The target is demethylrebeccamycin-D-glucose O-methyltransferase.

Target sequence: MAYIDLMSAIHKSTVRDYLARVNDSEYPKAKAARLCQDWGFDYWDGDRRICYGGYRYMPGRWAPVGQAMIDHYVIKPGDKILDIGCGKGYQLYELTQLCPGVEVYGVDISSYAIENGKEEIRDRLQVCHAKSLPFPDNHFDFVFSLNTLHNLPNYDLDKALREMERVGKKNKYLCVESFRSEEEKVNLLYWQVTCRAFCAPEEWDWWFKQTGYTGDHSFIYFE

Starting minibinder sequence: MLIETAPELSRFFAEHAKELAEILDDIEEKYDPDDSMFRAVKRRLDEFFRKYGADVKVSEEKVFYLFYLTVAKYRKEHGLAKYSYRR

Structure prediction before any mutation:
């Protein structure tokens, strides 16, 4: 298990106007958070002051992350790949285009996202909570989860990490939000509407040890 | 010039990788990753092709794939890849 930043393939500033986020006149933080609790329209496609504000497929936008996964894990045609928290399936779709012949599977708690998933692979996506995955032990050649598990309360995060370890043979990649300072901790609190597992890097390391997670990981910081 | 195939476009993009990376840097600084960023990428690529007199017959989706992959490769090769996130 190692820290490996496969998400750095996509360059972007992490600096935000955190006070404006909290104090928006129409969608103050608490209201935005309540609107996102069902993981429905407002979370994905509602007003951008709530959350995503229109989560659409942008051709190629996530291809570099997919290519980094393929290169690092030596993903081959015929490999079985699971995305935990797949949303509308766009990262999985990029993988099918970059490595034709991979067998993709996606799970997400959002029935809205699954119903509106990328048409070409929608039948590979299913509504499921990460804490109890409907797959056998050691089923997948590669399991990944991006920007998802930090949204789980601790009692479900425990189970989700164990399930991620259980269903993957060897190669696993997890990307979650974290903070390196009190400033970044405050920024994360101000920015995110759905974050529940609020952990510094050493607390994430503790979770990995407690649950037996052996995969790789990286963190997103809000500077 | 006429660019009819993905390999031709990939090579053309590779010849201009620094400029393309600068274009994406500018876009990422100005736009949230939503429809506005998508439209900005499309507009800047159209301007780029006009600048070089390139008549591109490759599908729009493949143009975007090759653009992002070219920039990511350039950034990695030059130590410019960084932690990135948005929402």
């Amino acid at each position: 298990m190692a820290y490996i930043d496969l998400m750095s393939a996509i360059h972007k500033s992490t600096v935000r106007d955190y006070l404006a986020r909290v104090n928006d006149s129409e969608y103050p933080k608490a209201k935005a958070a309540r609107l996102c609790q069902d993981w429905g329209f407002d979370y994905w496609d509602g007003d951008r002051r709530i959350c995503y504000g229109g989560y659409r497929y942008m051709p190629g936008r996530w291809a570099p992350v997919g290519q980094a996964m393929i290169d690092h894990y030596v993903i081959k045609p015929g490999d079985k790949i699971l995305d935990i928290g797949c949303g509308k399936g766009y990262q999985l779709y990029e993988l099918t285009q970059l490595c034709p012949g991979v067998e993709v599977y996606g799970v997400d708690i959002s029935s809205y996202a699954i119903e509106n998933g990328k048409e070409e692979i929608r039948d590979r996506l299913q509504v499921c909570h990460a804490k109890s995955l409907p797959f056998p032990d050691n089923h997948f050649d590669f399991v990944f989860s991006l920007n998802t598990l930090h949204n789980l309360p601790n009692y479900d995060l425990d189970k989700a990490l164990r399930e991620m370890e259980r269903v993957g043979k060897k190669n696993k990649y997890l990307c979650v939000e974290s903070f390196r300072s009190e400033e970044e901790k405050v920024n994360l609190l101000y920015w995110q509407v759905t974050c529940r597992a609020f952990c510094a890097p050493e607390e994430w390391d503790w979770w990995f040890k407690q649950t037996g997670y052996t995969g790789d990981h990286s963190f997103i910081y809000f500077e | 010039m006429l660019i009819e195939t993905a390999p031709e476009l990939s090579r053309f993009f590779a010849e201009h990788a620094k400029e393309l990376a600068e274009i994406l840097d500018d876009i990422e600084e100005k736009y949230d990753p939503d429809d506005s960023m998508f439209r900005a990428v499309k507009r800047r690529l159209d301007e780029f092709f006009r600048k070089y007199g390139a008549d591109v017959k490759v599908s729009e989706e493949k143009v975007f794939y090759l653009f992002y992959l070219t920039v990511a490769k350039y950034r990695k090769e030059h130590g410019l890849a960084k932690y990135s996130y948005r929402r």

All structures and binding changes here are computed predictions, not lab measurements.

Is the S84R candidate predicted to bind the target worse than the starting design, our first baseline? No, about equally. The binder's loop residue S84 only grazes target H11, K12 and T14, and arginine just brushes D5 and H11. The added positive charge finds no firm partner, and the baseline stays.

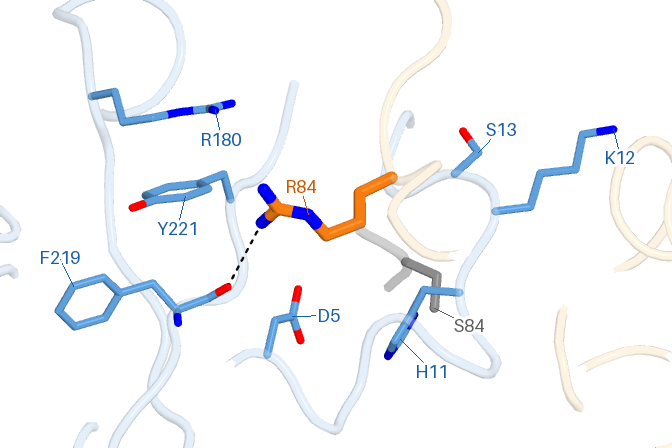
S84R near target D5, H11 and K12, with the old binder overlaid on the new pose (old side chain gray, new orange, target blue). The close-ups each come from a single predicted structure, whose polar contacts are dashed; the text follows the consensus of the predictions, so the two can differ.

Does P33E reduce the binder's predicted affinity? No, affinity seems to increase. Proline, in the loop before the binder's second helix, hardly reaches target M58. Glutamate rests against that methionine and forms a salt bridge with target R61, while binder M37 also gains contact with M58. Charge pairing and closer packing plausibly explain the gain, and this candidate becomes the baseline.

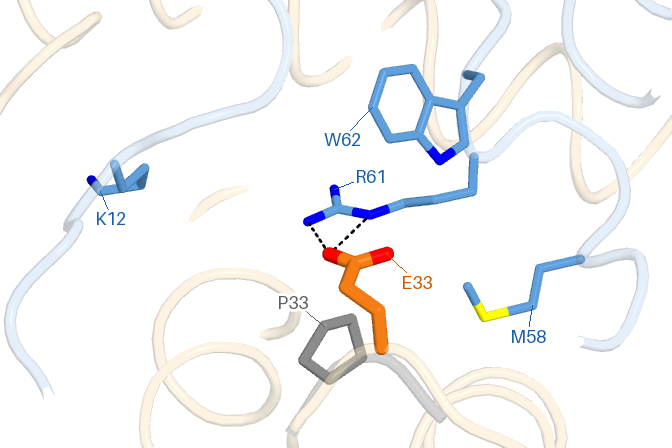
P33E beside target M58 and R61.

Could Y65N, L69M and K82Y together be a favorable change? No, predicted binding is far worse. On the binder's third helix, Y65 hydrogen-bonds to target Y57 and E94 and lies against P59, G60, A63, E94, Q97 and L98. Asparagine keeps only faint contact there. M69 retains leucine's target partners, A63, P64 and Q67, while loop residue Y82 gains packing and backbone hydrogen bonds with target H11 and K12.

Losing the Y65 ring is a tempting explanation, but the pose also shifts, and no one mutation can be blamed. None is kept.

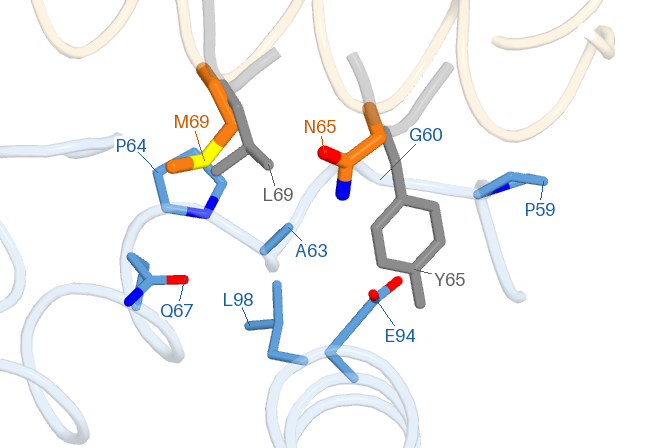
Y65N and L69M among target P59, A63, P64, Q67 and E94.

Is the L80E candidate expected to bind worse? Yes, worse. Neither leucine nor glutamate makes steady target contact from this binder loop, so local contacts don't explain the result. The effect may be indirect, since the pose shifts and binder M37 loses its packing on target M58. The baseline keeps L80.

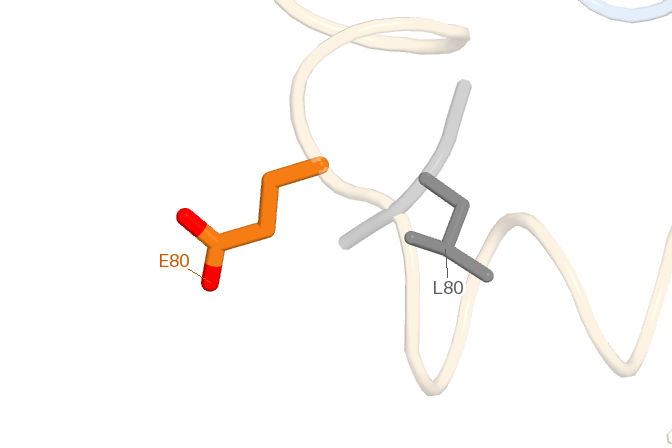
L80E with the old binder overlaid on the new pose and no target residue close enough to draw.

Do E33T, M37L and F38T reduce predicted affinity? No, affinity seems to increase. Locally, each gives something up. T33 loses glutamate's hold on target M58 and R61. On the binder's second helix, L37 only skims M58 and R61, where methionine packed, and T38 only skims target P59, where phenylalanine packed.

However, the pose shifts. Binder D32 loses its salt bridge to target R48, but binder D34 now hydrogen-bonds to the backbone of target R56 and nestles against R56 and M58. The smaller side chains may let the helix settle differently, though their separate effects are unknown. All three enter the baseline.

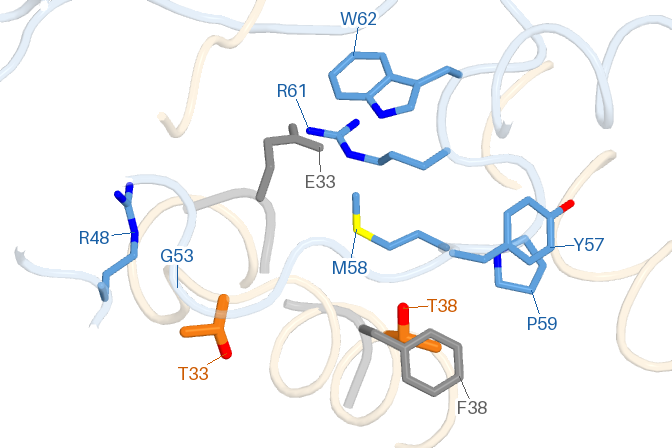
F38T and E33T near target R48, G53, M58 and P59.

Is D34F a favorable change for predicted binding? No, it is strongly unfavorable. The aspartate on the binder's second helix lies against target R56 and M58 and hydrogen-bonds to the R56 backbone. Phenylalanine is bulkier, and its ring cannot replace that bond. The candidate has no reliable pose from which to read new contacts, but the result suggests that this spot suits a small polar group. D34 stays.

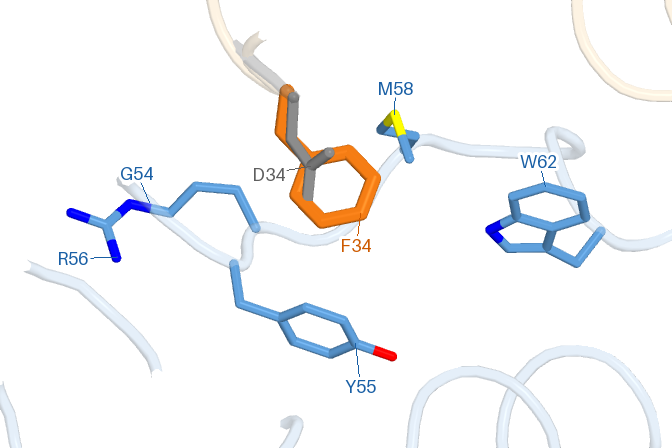
D34F overlaid on the earlier design's pose, near target Y55, R56 and M58.

Is the candidate with L24D, Y68Q and S84T predicted to bind worse? Yes, far worse. L24 on the binder's first helix and Y68 on its third both press against target I10. Aspartate at 24 loses steady target contact, and glutamine at 68 keeps G60, R61 and P64 but lets go of I10. In the binder's tail, T84 trades serine's packing and backbone hydrogen bond with target H11 for contact with K12 and T14.

Binder D34 and D35 also lose some packing. Stripping nonpolar cover from I10 is a plausible cost, although the mutations cannot be separated. The baseline stands.

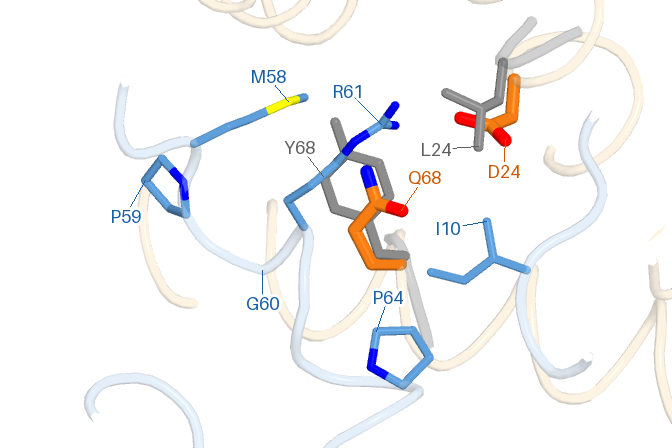
Y68Q and L24D around target I10, G60, R61 and P64.

Do D34F, E61D and F64L reduce predicted affinity? Yes, it seems to fall sharply. Besides removing the binder's D34 hydrogen bond, this set shortens two residues on its third helix: E61, which hydrogen-bonds to target Y57, and F64, which covers target P59. No dependable pose emerges. D34F was already very damaging alone, so we learn little about the other two, and none is carried forward.

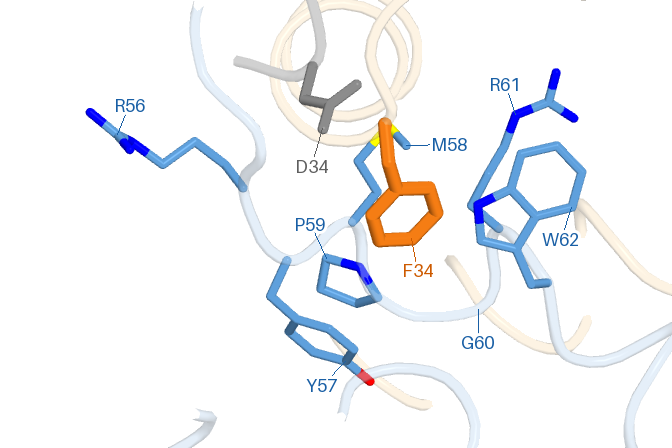
D34F overlaid on the earlier design's pose, beside target R56, Y57, M58 and P59.

Would D34M be a favorable change? No, the prediction is much worse, again with no trustworthy pose. Methionine is more flexible than phenylalanine, but it too is larger than aspartate and a poor substitute in the hydrogen bond to the target's R56 backbone. Ring rigidity alone therefore seems unlikely to be the problem at this position. The baseline keeps D34.

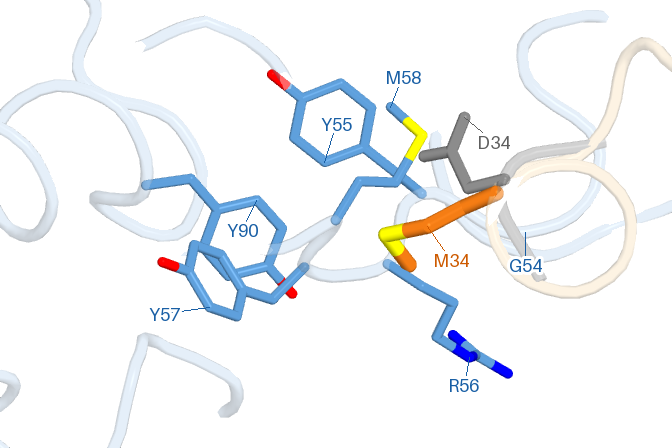
D34M overlaid on the earlier design's pose, near target R56, Y57 and M58.

Is the candidate with D34I, Y85S and R87M expected to bind worse? Yes, by a wide margin. Binder I34 packs against target Y55, R56 and M58 but lacks aspartate's hydrogen bond. In the binder's tail, Y85 had a backbone hydrogen bond with target R16, a hydrogen bond to E177, and packing against N147 and F222. Serine exchanges all this for contact with Y221.

Binder R87 had hydrogen-bonded to target Y52 and Q192, whereas methionine finds no lasting partner. Polar anchors disappear at all three sites, so any of them could contribute. The set is dropped.

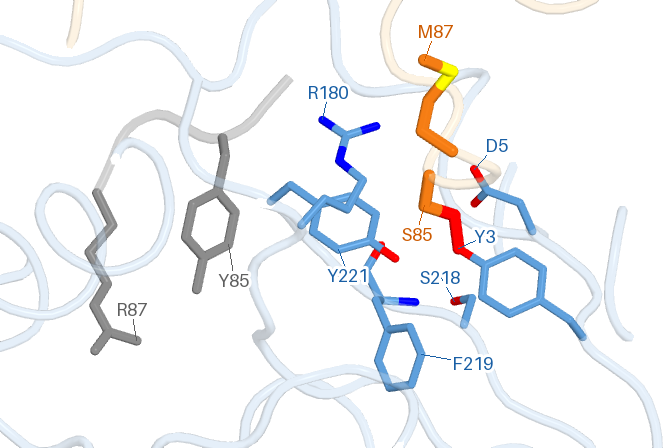
R87M and Y85S near target R180, F219 and Y221, with the old binder overlaid on the new pose.

Does Y68N reduce predicted affinity? Yes, it seems to drop steeply. Tyrosine on the binder's third helix spans target I10, G60, R61 and P64. Asparagine keeps G60 and R61 and adds a hydrogen bond to the P59 backbone, but no longer reaches I10 or P64. Binder Y65 also loses target E94, and binder D34 loses its packing on M58.

Neither the new hydrogen bond nor a restored salt bridge from binder D32 to target R48 compensates. As with glutamine here, I10 is left behind, suggesting that the ring's broad nonpolar reach matters. Y68 stays.

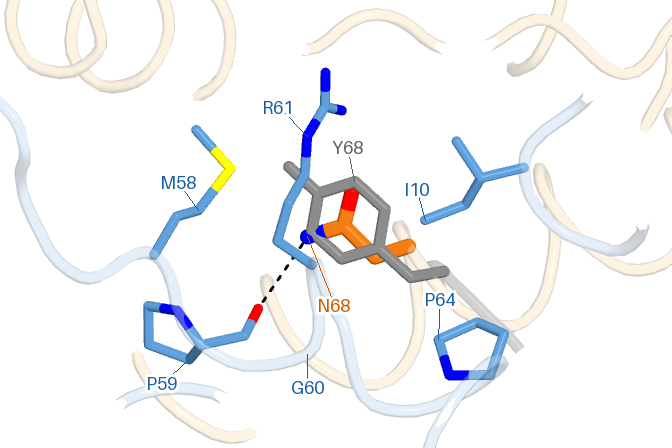
Y68N beside target I10, P59, G60, R61 and P64.

Is L80K favorable for predicted binding? It is neutral, neither helpful nor harmful. In this binder loop, leucine grazes target H11 and K12, and lysine grazes only H11. A salt bridge appears between binder D25 and target K12 without a clear benefit. Lysine is tolerated where glutamate was not, but the baselines differed, so charge is only a possible explanation. L80 remains.

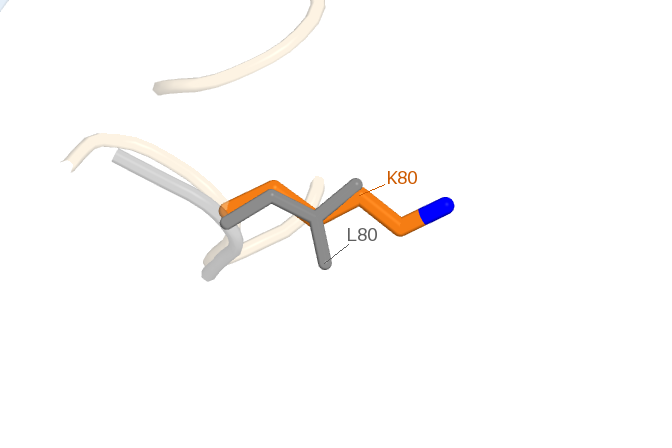
L80K, with no target residue close enough to draw.

Is the K82Y candidate predicted to bind worse? No, about equally. Both residues in this binder loop make a backbone-to-backbone hydrogen bond with target H11, which needs no particular side chain. Packing moves from H11 and K12 to K12 and S13, and binder D25 again pairs with target K12. This makes K82Y a less likely culprit in the earlier combination with Y65N and L69M, though that used another baseline. The mutation is not adopted.

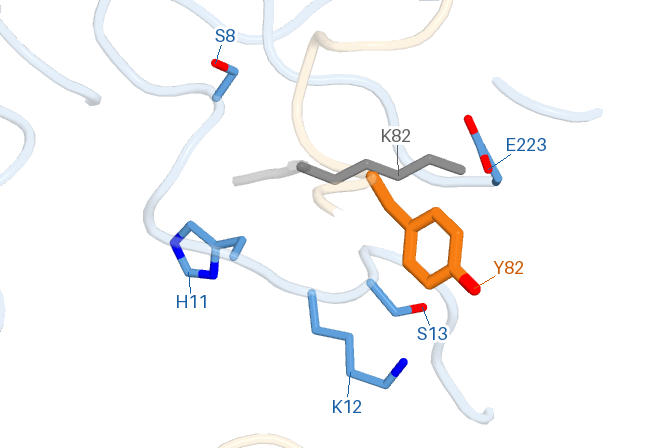
K82Y beside target H11, K12 and S13.

Do Y65V, V71I and K82Q reduce predicted affinity? No, affinity seems steady. On the binder's third helix, V65 gives up tyrosine's hydrogen bonds and wide packing, retaining only target G60, and I71 loses valine's contact with target I10. In the loop, Q82 loses the bonds to target H11 and only brushes K12. Binder R87 also lets go of target Q192.

Binder R75 no longer sits near the like-charged target R61, but that also happens in much poorer candidates. The contacts don't explain this tolerance, and Y65 appears less essential than its many partners suggest. The baseline is unchanged.

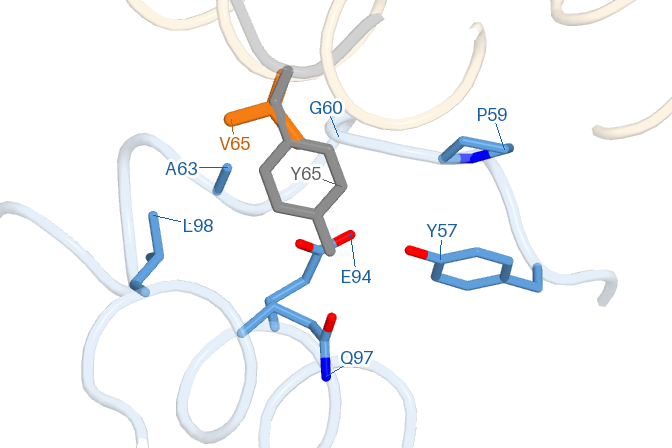
Y65V near target Y57, G60, A63, E94 and L98.

Could F64V be a favorable change? No, predicted binding is far weaker. Phenylalanine on the binder's third helix lies against target P59, while the shorter valine scarcely reaches it. Aromatic rings pack well on proline, so losing that fit is a likely cause, even though valine is also nonpolar. F64 stays.

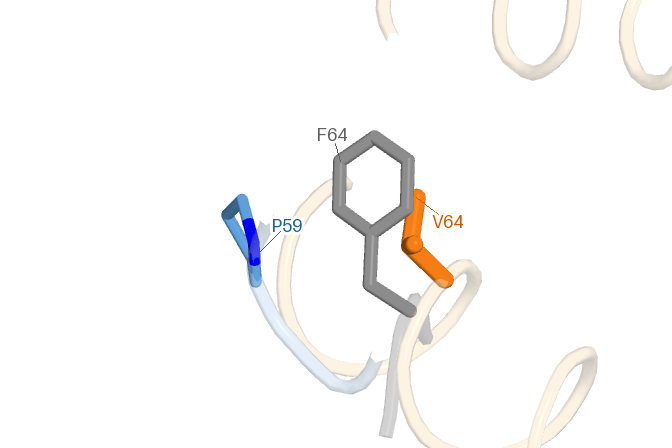
F64V beside target P59.

The best design overall carries P33T, M37L and F38T relative to the start, with position 33 passing through glutamate on the way. It is predicted to bind far better than the starting design, with a confidently modelled interface.

Final sequence: MLIETAPELSRFFAEHAKELAEILDDIEEKYDTDDSLTRAVKRRLDEFFRKYGADVKVSEEKVFYLFYLTVAKYRKEHGLAKYSYRR

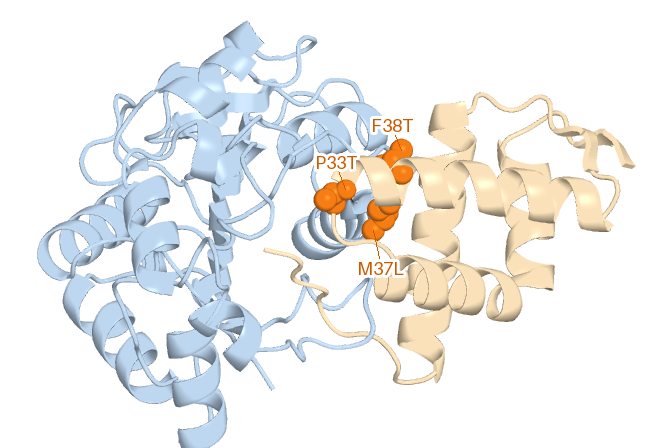
The final complex, with the target pale blue, the binder pale orange and side chains that differ from the start as orange spheres.

For this target, the predictions most clearly favor three binder residues: a small hydrogen-bonding aspartate at 34 against the target's R56 backbone, an aromatic ring at 64 over target P59, and a tyrosine at 68 spanning target I10 and P64. They also favor the smaller T33, L37 and T38 as a set. On weaker evidence from combined mutations, they support a nonpolar residue at binder 24 beside target I10, and a tail whose Y85 and R87 hydrogen-bond to target E177, Y52 and Q192.

Binder positions 65, 71 and 82 look more forgiving, at least for the tolerated substitutions seen here. The predictions argue against large nonpolar side chains at 34, shrinking the rings at 64 or 68, and possibly a negative charge at 80.